# Nanobody design against cysteine dioxygenase

A loop tyrosine, touched by all three CDRs of the starting nanobody, marked this site on a cysteine dioxygenase from Gammaproteobacteria. All structures and binding effects here were a prediction model's presumably reasonable guesses, not measurements.

Target: MSGVSKLLYRFTAGRPCRLIHRHKNERYLERYWLGRVFGVTAYLHRFVARDADDWVHDHPWGWSVAIVLTGRYQEERLKWFDPAVGWTSVFRVLRAGRINIIRGQDFHRITDCQPETWTLFIHGPRRKGWGFLEKSEAVVCYYQPYDTAVSHQWHTRVPTGRNADRAPLPRAA

Starting nanobody: EVQLVESGGGLVQAGGSLRLSCVASGITGGLIRMAWYRQPPGNERDWVATIYLRRTYYADSVKGRFTVSRDNAKNTLYLQMNSLEPEDTATYYCWDEDQYIWGQGTLVTVSS

Here is the predicted structure of the unmutated complex.
């Protein structure tokens, strides 16, 4: 476990903390609110498991940036797709210091993650709907929208990291 | 203002059934990622079931007996509970993960 991870864990003890679980209530992602200025929003993300979904998704923002602060993760990103023809994926590993630029139309998912990976995630204003790209049978894919007009005020309703049921800091080996 | 209000709890004999409702107000979109939790007396809150888009997921202890569903036209989440056991006795809470809000809870008591 890195010294950066320890500092981030201590820093985020006072930040609004949203726990994002996998669909069977397993730990996955901790999202820490940093702020919003002129429609640009920043979070810290702490990954404690890989993405639970089998499908890639897009984003409601025209742009977003993930900066890996410590650790690493593997990303599947669609290079192109056509619902009538198919698609191809590119897999890559993003390590500490690397920057992942994600446009709103990009489809991606995290396929694997080193425990205790932290990223800085920054995104612009909401520009569109978003959802998951699902494959039915073998030849047809379709877009399943995630349509909710959710207030982006979640940070006012969550406990701080100290008071949330967040994953404990791993012990040094 | 977003609120979740559960109803349908009560006293039921073992082997019986109950249907819980959770009405959401102040939401302008659909109910997308919703869950039921329960807190047995003197114990921690436990996950029961999740509905996420078109998929449903259940804790092993309730699989086959409980069914989660929703009606987006009424902004209502349901939990159909069959073959109830005394171990199912708890306060049941509705949870909206997108809004990050809880309901107030509804008590279910299963007598043996």
């Amino acid at each position: 476990m890195s010294g950066v991870s320890k500092l981030l864990y201590r820093f985020t003890a006072g930040r609004p903390c949203r726990l994002i679980h996998r669909h069977k209530n397993e730990r996955y992602l901790e999202r820490y609110w940093l702020g919003r200025v002129f429609g640009v929003t920043a979070y810290l993300h702490r990954f404690v498991a890989r993405d639970a979904d089998d499908w890639v998704h897009d984003h409601p923002w025209g742009w977003s940036v993930a900066i890996v602060l410590t650790g690493r993760y593997q990303e599947e990103r669609l290079k192109w797709f056509d619902p009538a023809v198919g698609w191809t994926s590119v897999f890559r590993v993003l390590r500490a210091g690397r920057i992942n630029i994600i446009r709103g139309q990009d489809f991606h998912r995290i396929t694997d993650c080193q425990p205790e990976t932290w990223t800085l995630f920054i995104h612009g204003p909401r520009r569109k709907g978003w959802g998951f790209l699902e494959k039915s049978e073998a030849v047809v894919c379709y877009y399943q929208p995630y349509d909710t007009a959710v207030s982006h005020q979640w940070h006012t309703r969550v406990p701080t990291g100290r008071n949330a049921d967040r994953a404990p800091l791993p012990r040094a080996a | 203002e977003v609120q979740l209000v559960e109803s349908g709890g009560g006293l039921v004999q073992a082997g019986g059934s109950l249907r819980l409702s959770c009405v959401a107000s102040g939401i302008t979109g659909g109910l997308i990622r919703m869950a039921w939790y329960r807190q047995p007396p003197g114990n921690e809150r436990d996950w029961v079931a999740t509905i996420y888009l078109r998929r449903t997921y259940y804790a092993d202890s309730v699989k086959g007996r409980f069914t989660v569903s929703r009606d987006n036209a009424k902004n209502t989440l349901y939990l159909q509970m069959n073959s109830l056991e005394p171990e199912d006795t708890a306060t049941y809470y509705c949870w909206d993960e997108d809004q990050y809000i809880w309901g107030q809870g509804t008590l279910v008591t299963v007598s043996s």

Numbering is sequential along each chain, not an antibody scheme. Swapped residues always belong to the nanobody, and their contact partners to the target.

1. L53Q and R55A replaced a CDR2 leucine lying against F132, Q144 and Y146 and an arginine that touched target W55 and paired with E134. Predicted affinity turned out lower. No reliable pose emerged, perhaps because nonpolar packing and a salt bridge were removed together.

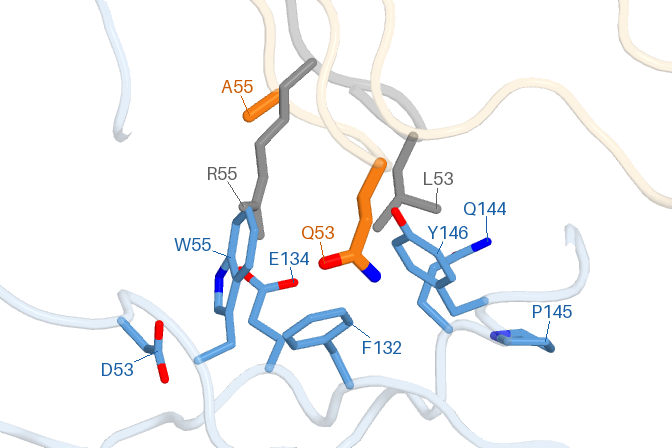
L53Q and R55A near target W55, F132 and E134, with old side chains gray, new ones orange and target residues blue. Dashes in these pictures mark polar contacts in a single prediction; the text follows the consensus of the predictions, so the two can differ.

2. L53I, Y57D and D98Y changed the same leucine, a CDR2 tyrosine on H23 and a CDR3 aspartate hydrogen-bonded to Y146. The modelled variant looked like a far worse binder than the start. Its placement was uncertain, leaving the cause open.

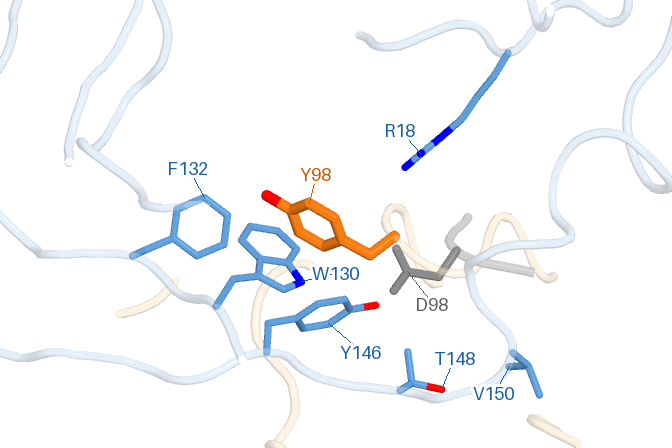
D98Y near target R18, Y146 and V150.

3. R33K altered a CDR1 arginine bonded to the H21 backbone, and Y100I a CDR3 tyrosine resting on V158 and P159. The predicted effect on binding was favorable, making this the current lead. K33 kept the bond, nanobody T50 gained one to the H23 backbone, and I100 settled against R18, W154 and V158. A compact hydrophobe may have suited that patch, though neither swap was tested alone.

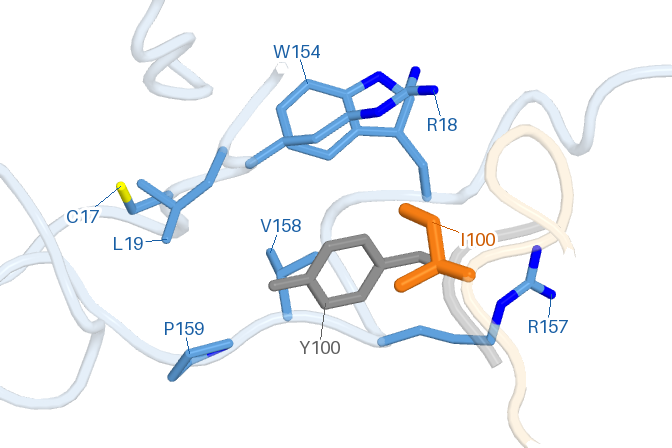
Y100I near target R18, W154 and V158.

4. Y52E and R54D replaced CDR2 residues touching F132 and Y146, and Y142 and Q144, respectively. E97R and D98E changed CDR3 residues bonded to R18 and Y146. Computed affinity turned out far lower, with no dependable pose. Acids may have suited the aromatic surface poorly, and R97 may have repelled target R18.

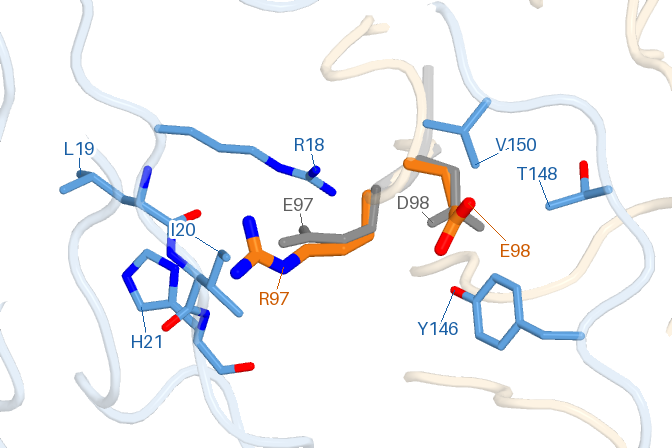
D98E and E97R near target R18 and Y146, laid onto the earlier design's pose.

5. G29K, K33N, L53F and D98E changed a CDR1 glycine grazing D147 and T148, the lysine bonded to H21, the leucine on F132 and the aspartate bonded to Y146. The modelled variant looked like a worse binder than the current lead. N33 and F53 reached Y146, and E98 paired with R18. However, nanobody T28 and G30 lost backbone bonds to A149 and D147, possibly outweighing those gains.

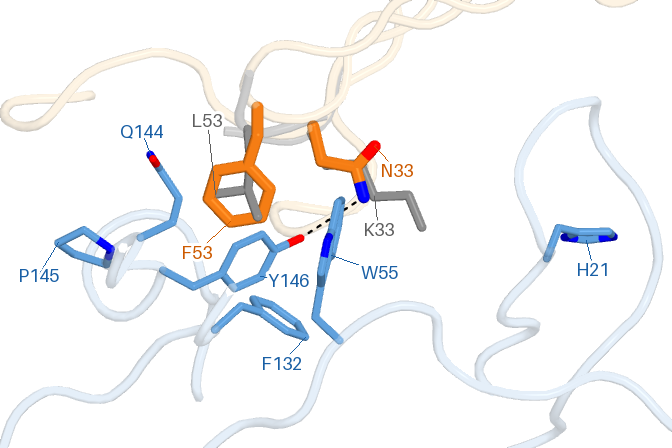
L53F and K33N near target H21, F132 and Y146.

6. Y52F, R55L and Q99F replaced the tyrosine on F132 and Y146, the arginine on target W55 and a CDR3 glutamine bonded to the A149 backbone. The predicted effect was unfavorable. F52 left Y146 for H23 and W55, while F99 lay on V150 without the A149 bond. The same two CDR1 backbone bonds disappeared, which may have contributed.

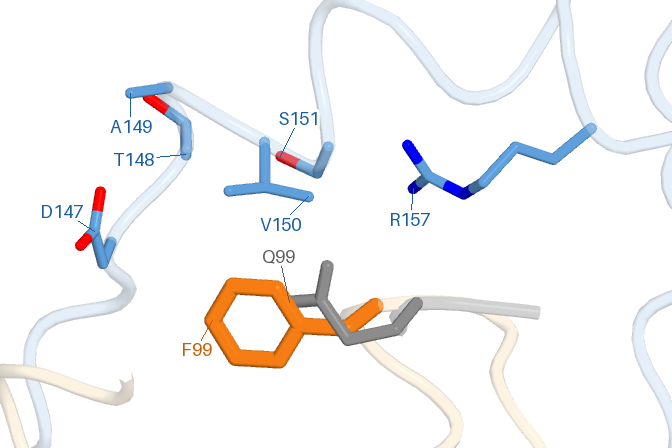
Q99F near target A149, V150 and R157.

7. I32L changed a CDR1 residue lying along Y146 to T148. L53D, R54F and D98H changed partners of F132, Y142 and Y146, respectively. Predicted affinity turned out far lower, and the complex was unresolved. Placing a charge against target F132 was one plausible cost.

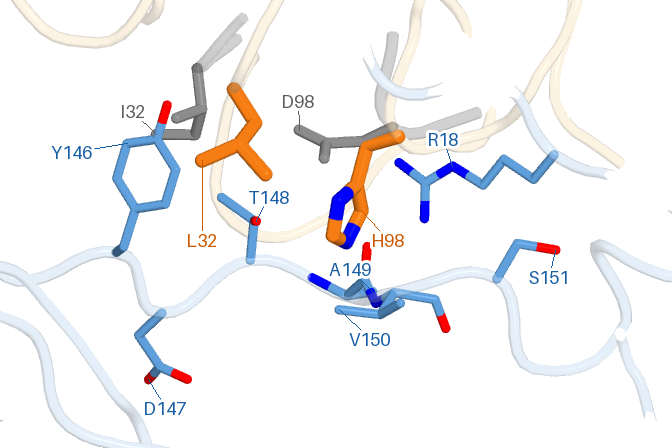
D98H and I32L near target Y146, D147 and T148.

8. R54G, R55Y and I100R replaced the arginines on Y142 and target W55 and the isoleucine on R18, W154 and V158. The modelled variant looked like a far worse binder than the current lead. It found no convincing pose, perhaps because glycine lost the arginine's hydrogen bonds and R100 brought positive charge near target arginines.

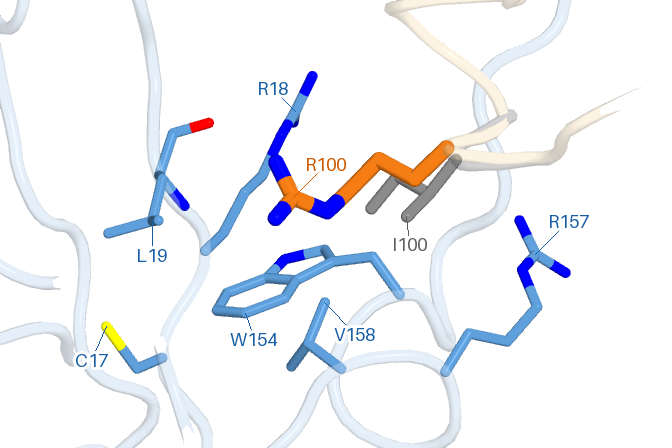
I100R near target R18, W154 and R157, laid onto the earlier design's pose.

9. Y57H and Q99E changed the tyrosine on H23 and K24 and the glutamine bonded to A149 and R157. The computed effect was unfavorable. H57 hydrogen-bonded to H23 and E99 formed a salt bridge with R157, but CDR1 lost bonds to T148 and A149. That loss, or the smaller ring's lost contact with K24, may have offset the gains.

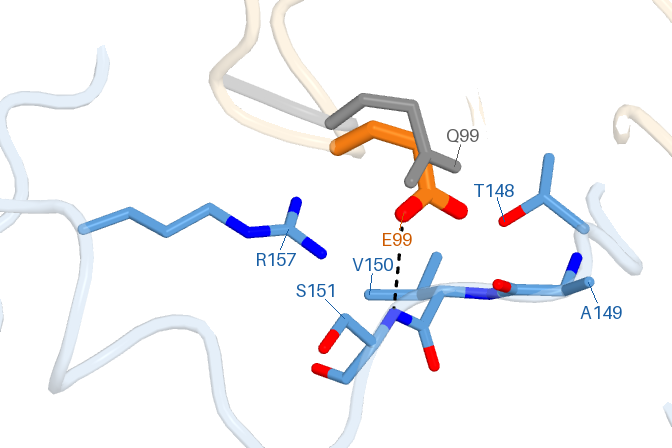
Q99E near target V150, S151 and R157.

10. I32F, K33R, E97Y and Q99E changed the isoleucine along Y146 to T148 and residues bonded to H21, R18 and A149, respectively. Predicted affinity turned out far lower. E99 again paired with R157, but F32 touched only Y146, R33 sat near target R18, and CDR1 lost backbone bonds. Charge repulsion and a loosened loop were plausible causes.

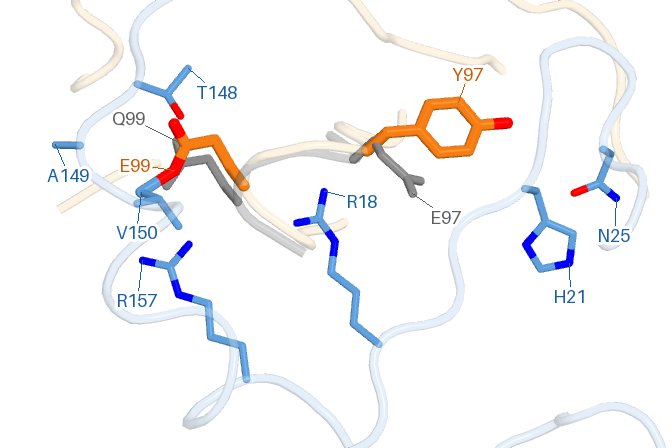
Q99E and E97Y near target R18, V150 and R157.

11. G29A and I32M changed CDR1 residues beside D147 and T148, while E97D and Q99E changed those whose backbones bonded to R18 and R157. The modelled variant looked like a better binder and became the current lead. A29 rested on D147 to A149, and M32 kept the isoleucine's contacts. D97 and E99 formed salt bridges with R18 and R157, though CDR1 lost bonds to T148 and A149. Since Q99E had also appeared in losing variants, its companions probably mattered.

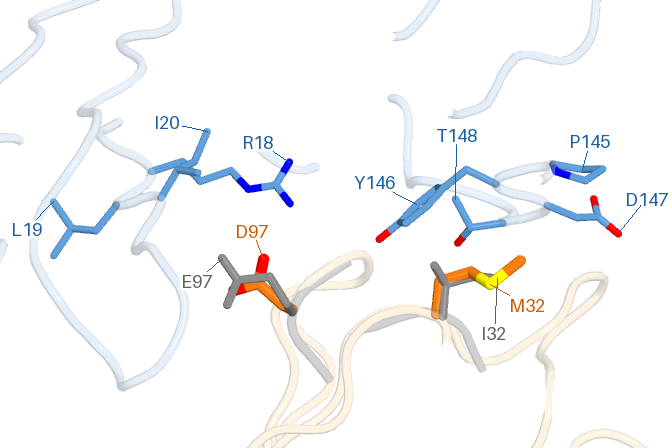
I32M and E97D near target R18, Y146 and D147.

12. T50N changed a CDR2 threonine that by then had no steady partner, and Y57H the tyrosine on H23 and K24. The predicted effect was unfavorable. N50 only brushed K24 and N25, and H57 kept both neighbors. Elsewhere, nanobody Y52 lost Y146 and I100 lost W154, shifts the local contacts did not explain.

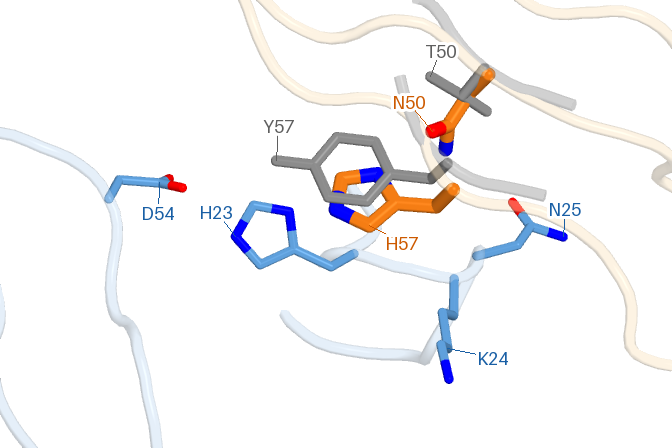
Y57H and T50N near target H23, K24 and N25.

13. L53G, D97Y and I100N replaced the leucine among W55, F132 and Y146, the aspartate paired with R18 and the isoleucine on W154 and V158. Computed affinity turned out far lower. No trustworthy pose remained, plausibly because both hydrophobic contacts and a charge pair were removed.

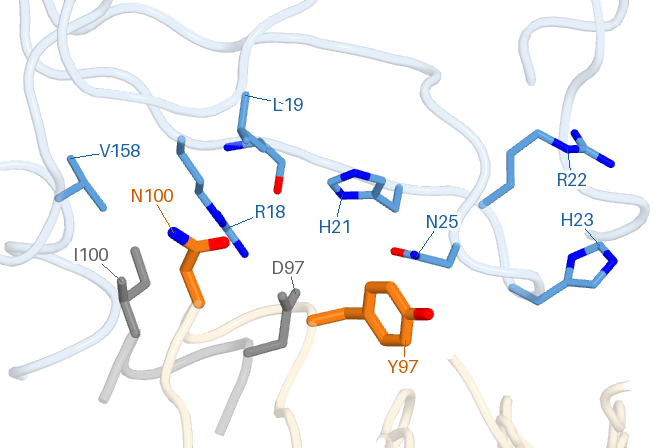
I100N and D97Y near target R18 and V158.

14. T50N, Y52I and D98G changed the unpartnered threonine, the tyrosine on target W55 and Y146, and the aspartate bonded to Y146. The modelled variant looked like a better binder and took over as the current lead. N50 bonded to the H23 backbone, I52 lay against H23 and W55, and the G98 backbone bonded to Y146 and T148. Smaller side chains may have let the loops fit more closely, but no swap could be credited alone.

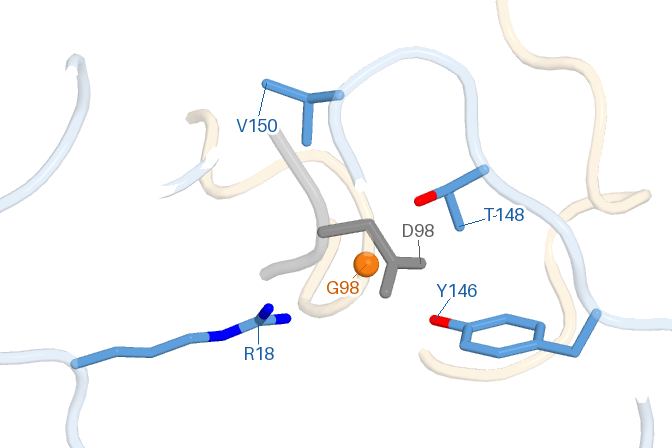
D98G near target Y146, T148 and V150.

15. R54N, R55P and E99Q replaced the arginine on E134 and Y142, its neighbor on target W55, and the glutamate along T148 to V150. The predicted effect was strongly unfavorable. N54 hydrogen-bonded to E134 without the salt bridge or the Y142 contact, P55 stayed on W55, and Q99 lost the V150 bond. A weaker CDR2 grip probably contributed.

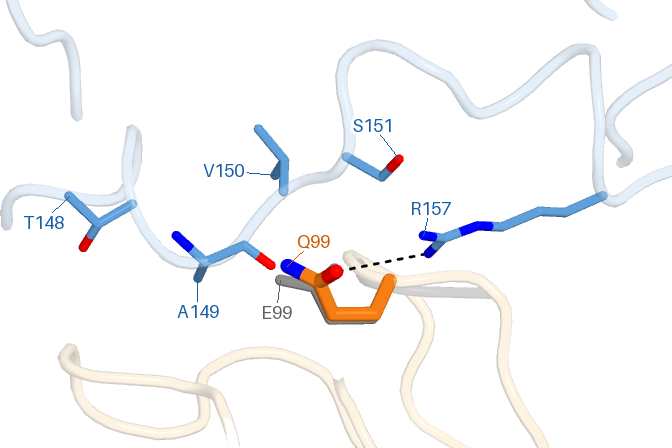
E99Q near target A149, V150 and R157.

16. M32H, Y57T, E99Y and I101Q changed the methionine on Q144 and Y146, the tyrosine on H23 and K24, the glutamate bonded to A149 and V150, and a CDR3 isoleucine grazing R157. Predicted affinity turned out far lower. Without a credible pose, the cause stayed unclear.

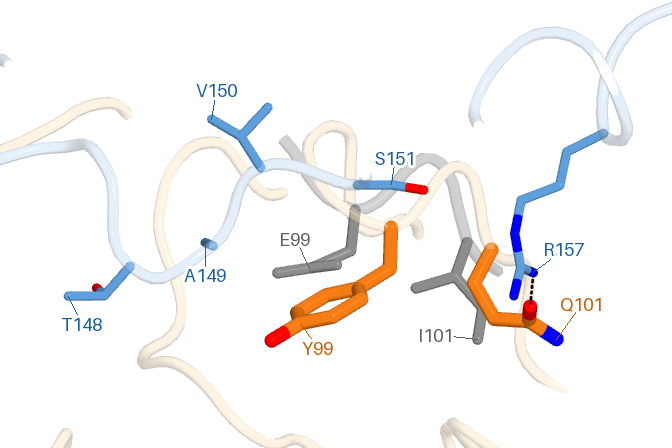
E99Y and I101Q near target A149, V150 and R157.

17. I52L, R55V and I101G changed two residues on target W55 and the isoleucine near R157. The modelled variant looked like a far worse binder than the current lead. It could not be placed reliably, so contacts offered no explanation.

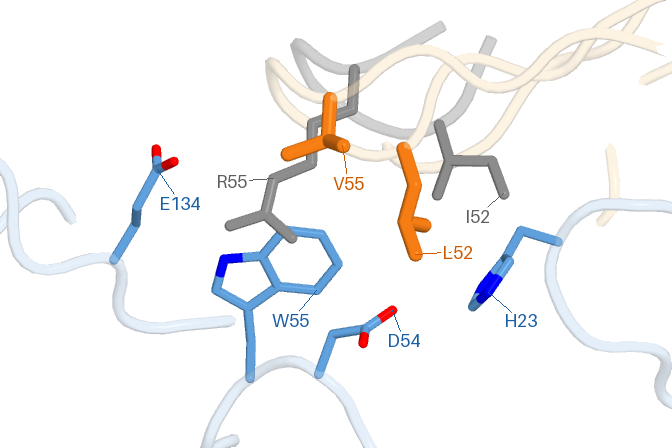
I52L and R55V near target H23, W55 and E134.

18. G26D, R54L and D97L replaced a CDR1 glycine without a steady partner, the arginine paired with E134 and the aspartate whose backbone bonded to R18. The computed effect was strongly unfavorable, with no settled pose. Removing charges complementary to the target was a possible reason.

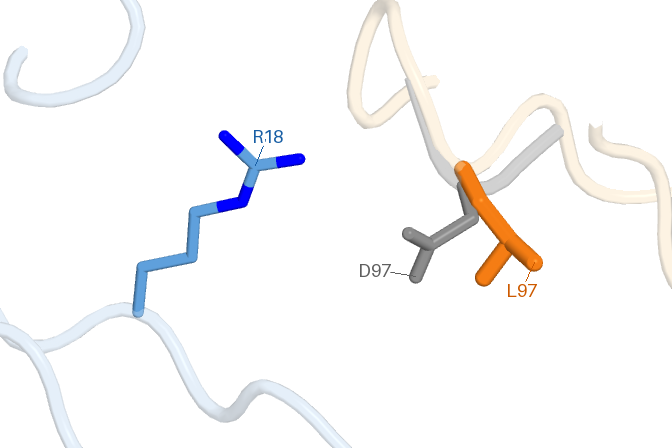
D97L beside target R18.

The best design came from round 14 and also carried the swaps of rounds 3 and 11, giving G29A, I32M, R33K, T50N, Y52I, E97D, D98G, Q99E and Y100I in all. It was predicted to bind far better than the start, with a confidently modelled interface.

Final nanobody: EVQLVESGGGLVQAGGSLRLSCVASGITAGLMKMAWYRQPPGNERDWVANIILRRTYYADSVKGRFTVSRDNAKNTLYLQMNSLEPEDTATYYCWDDGEIIWGQGTLVTVSS

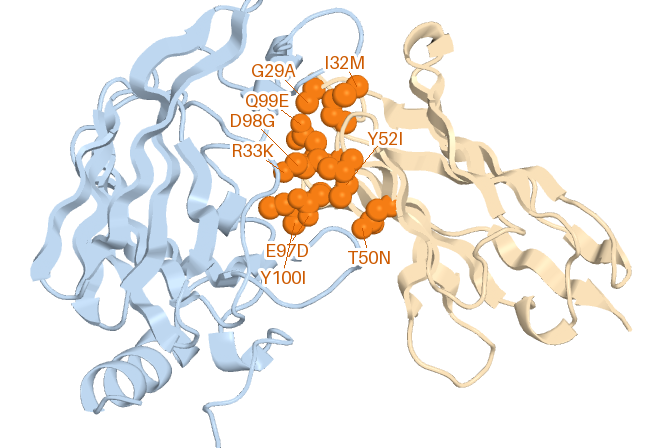
The final complex, with the target pale blue, the nanobody pale orange and side chains differing from the start as orange spheres.

The predictions favored a CDR2 with leucine at 53 against target W55 and F132, arginine at 54 reaching E134 and Y142, arginine at 55 on W55, and tyrosine at 57 over H23 and K24. Every variant that replaced one of these fared worse, although swaps always came in groups. Asparagine at 50 and isoleucine at 52 fitted beside target H23.

Around the target's Y146 loop, the predictions favored alanine at 29, flexible methionine at 32, lysine at 33, and glycine at 98 bonding through its backbone. CDR3 did best with a compact hydrophobe at 100 against W154 and V158, and with acids at 97 and 99 near R18 and R157, though their salt bridges did not persist in the final model. The results argued against larger side chains at 98, bulky or positive ones at 97, and polar replacements for isoleucine at 100. A new salt bridge was no guarantee of better predicted binding.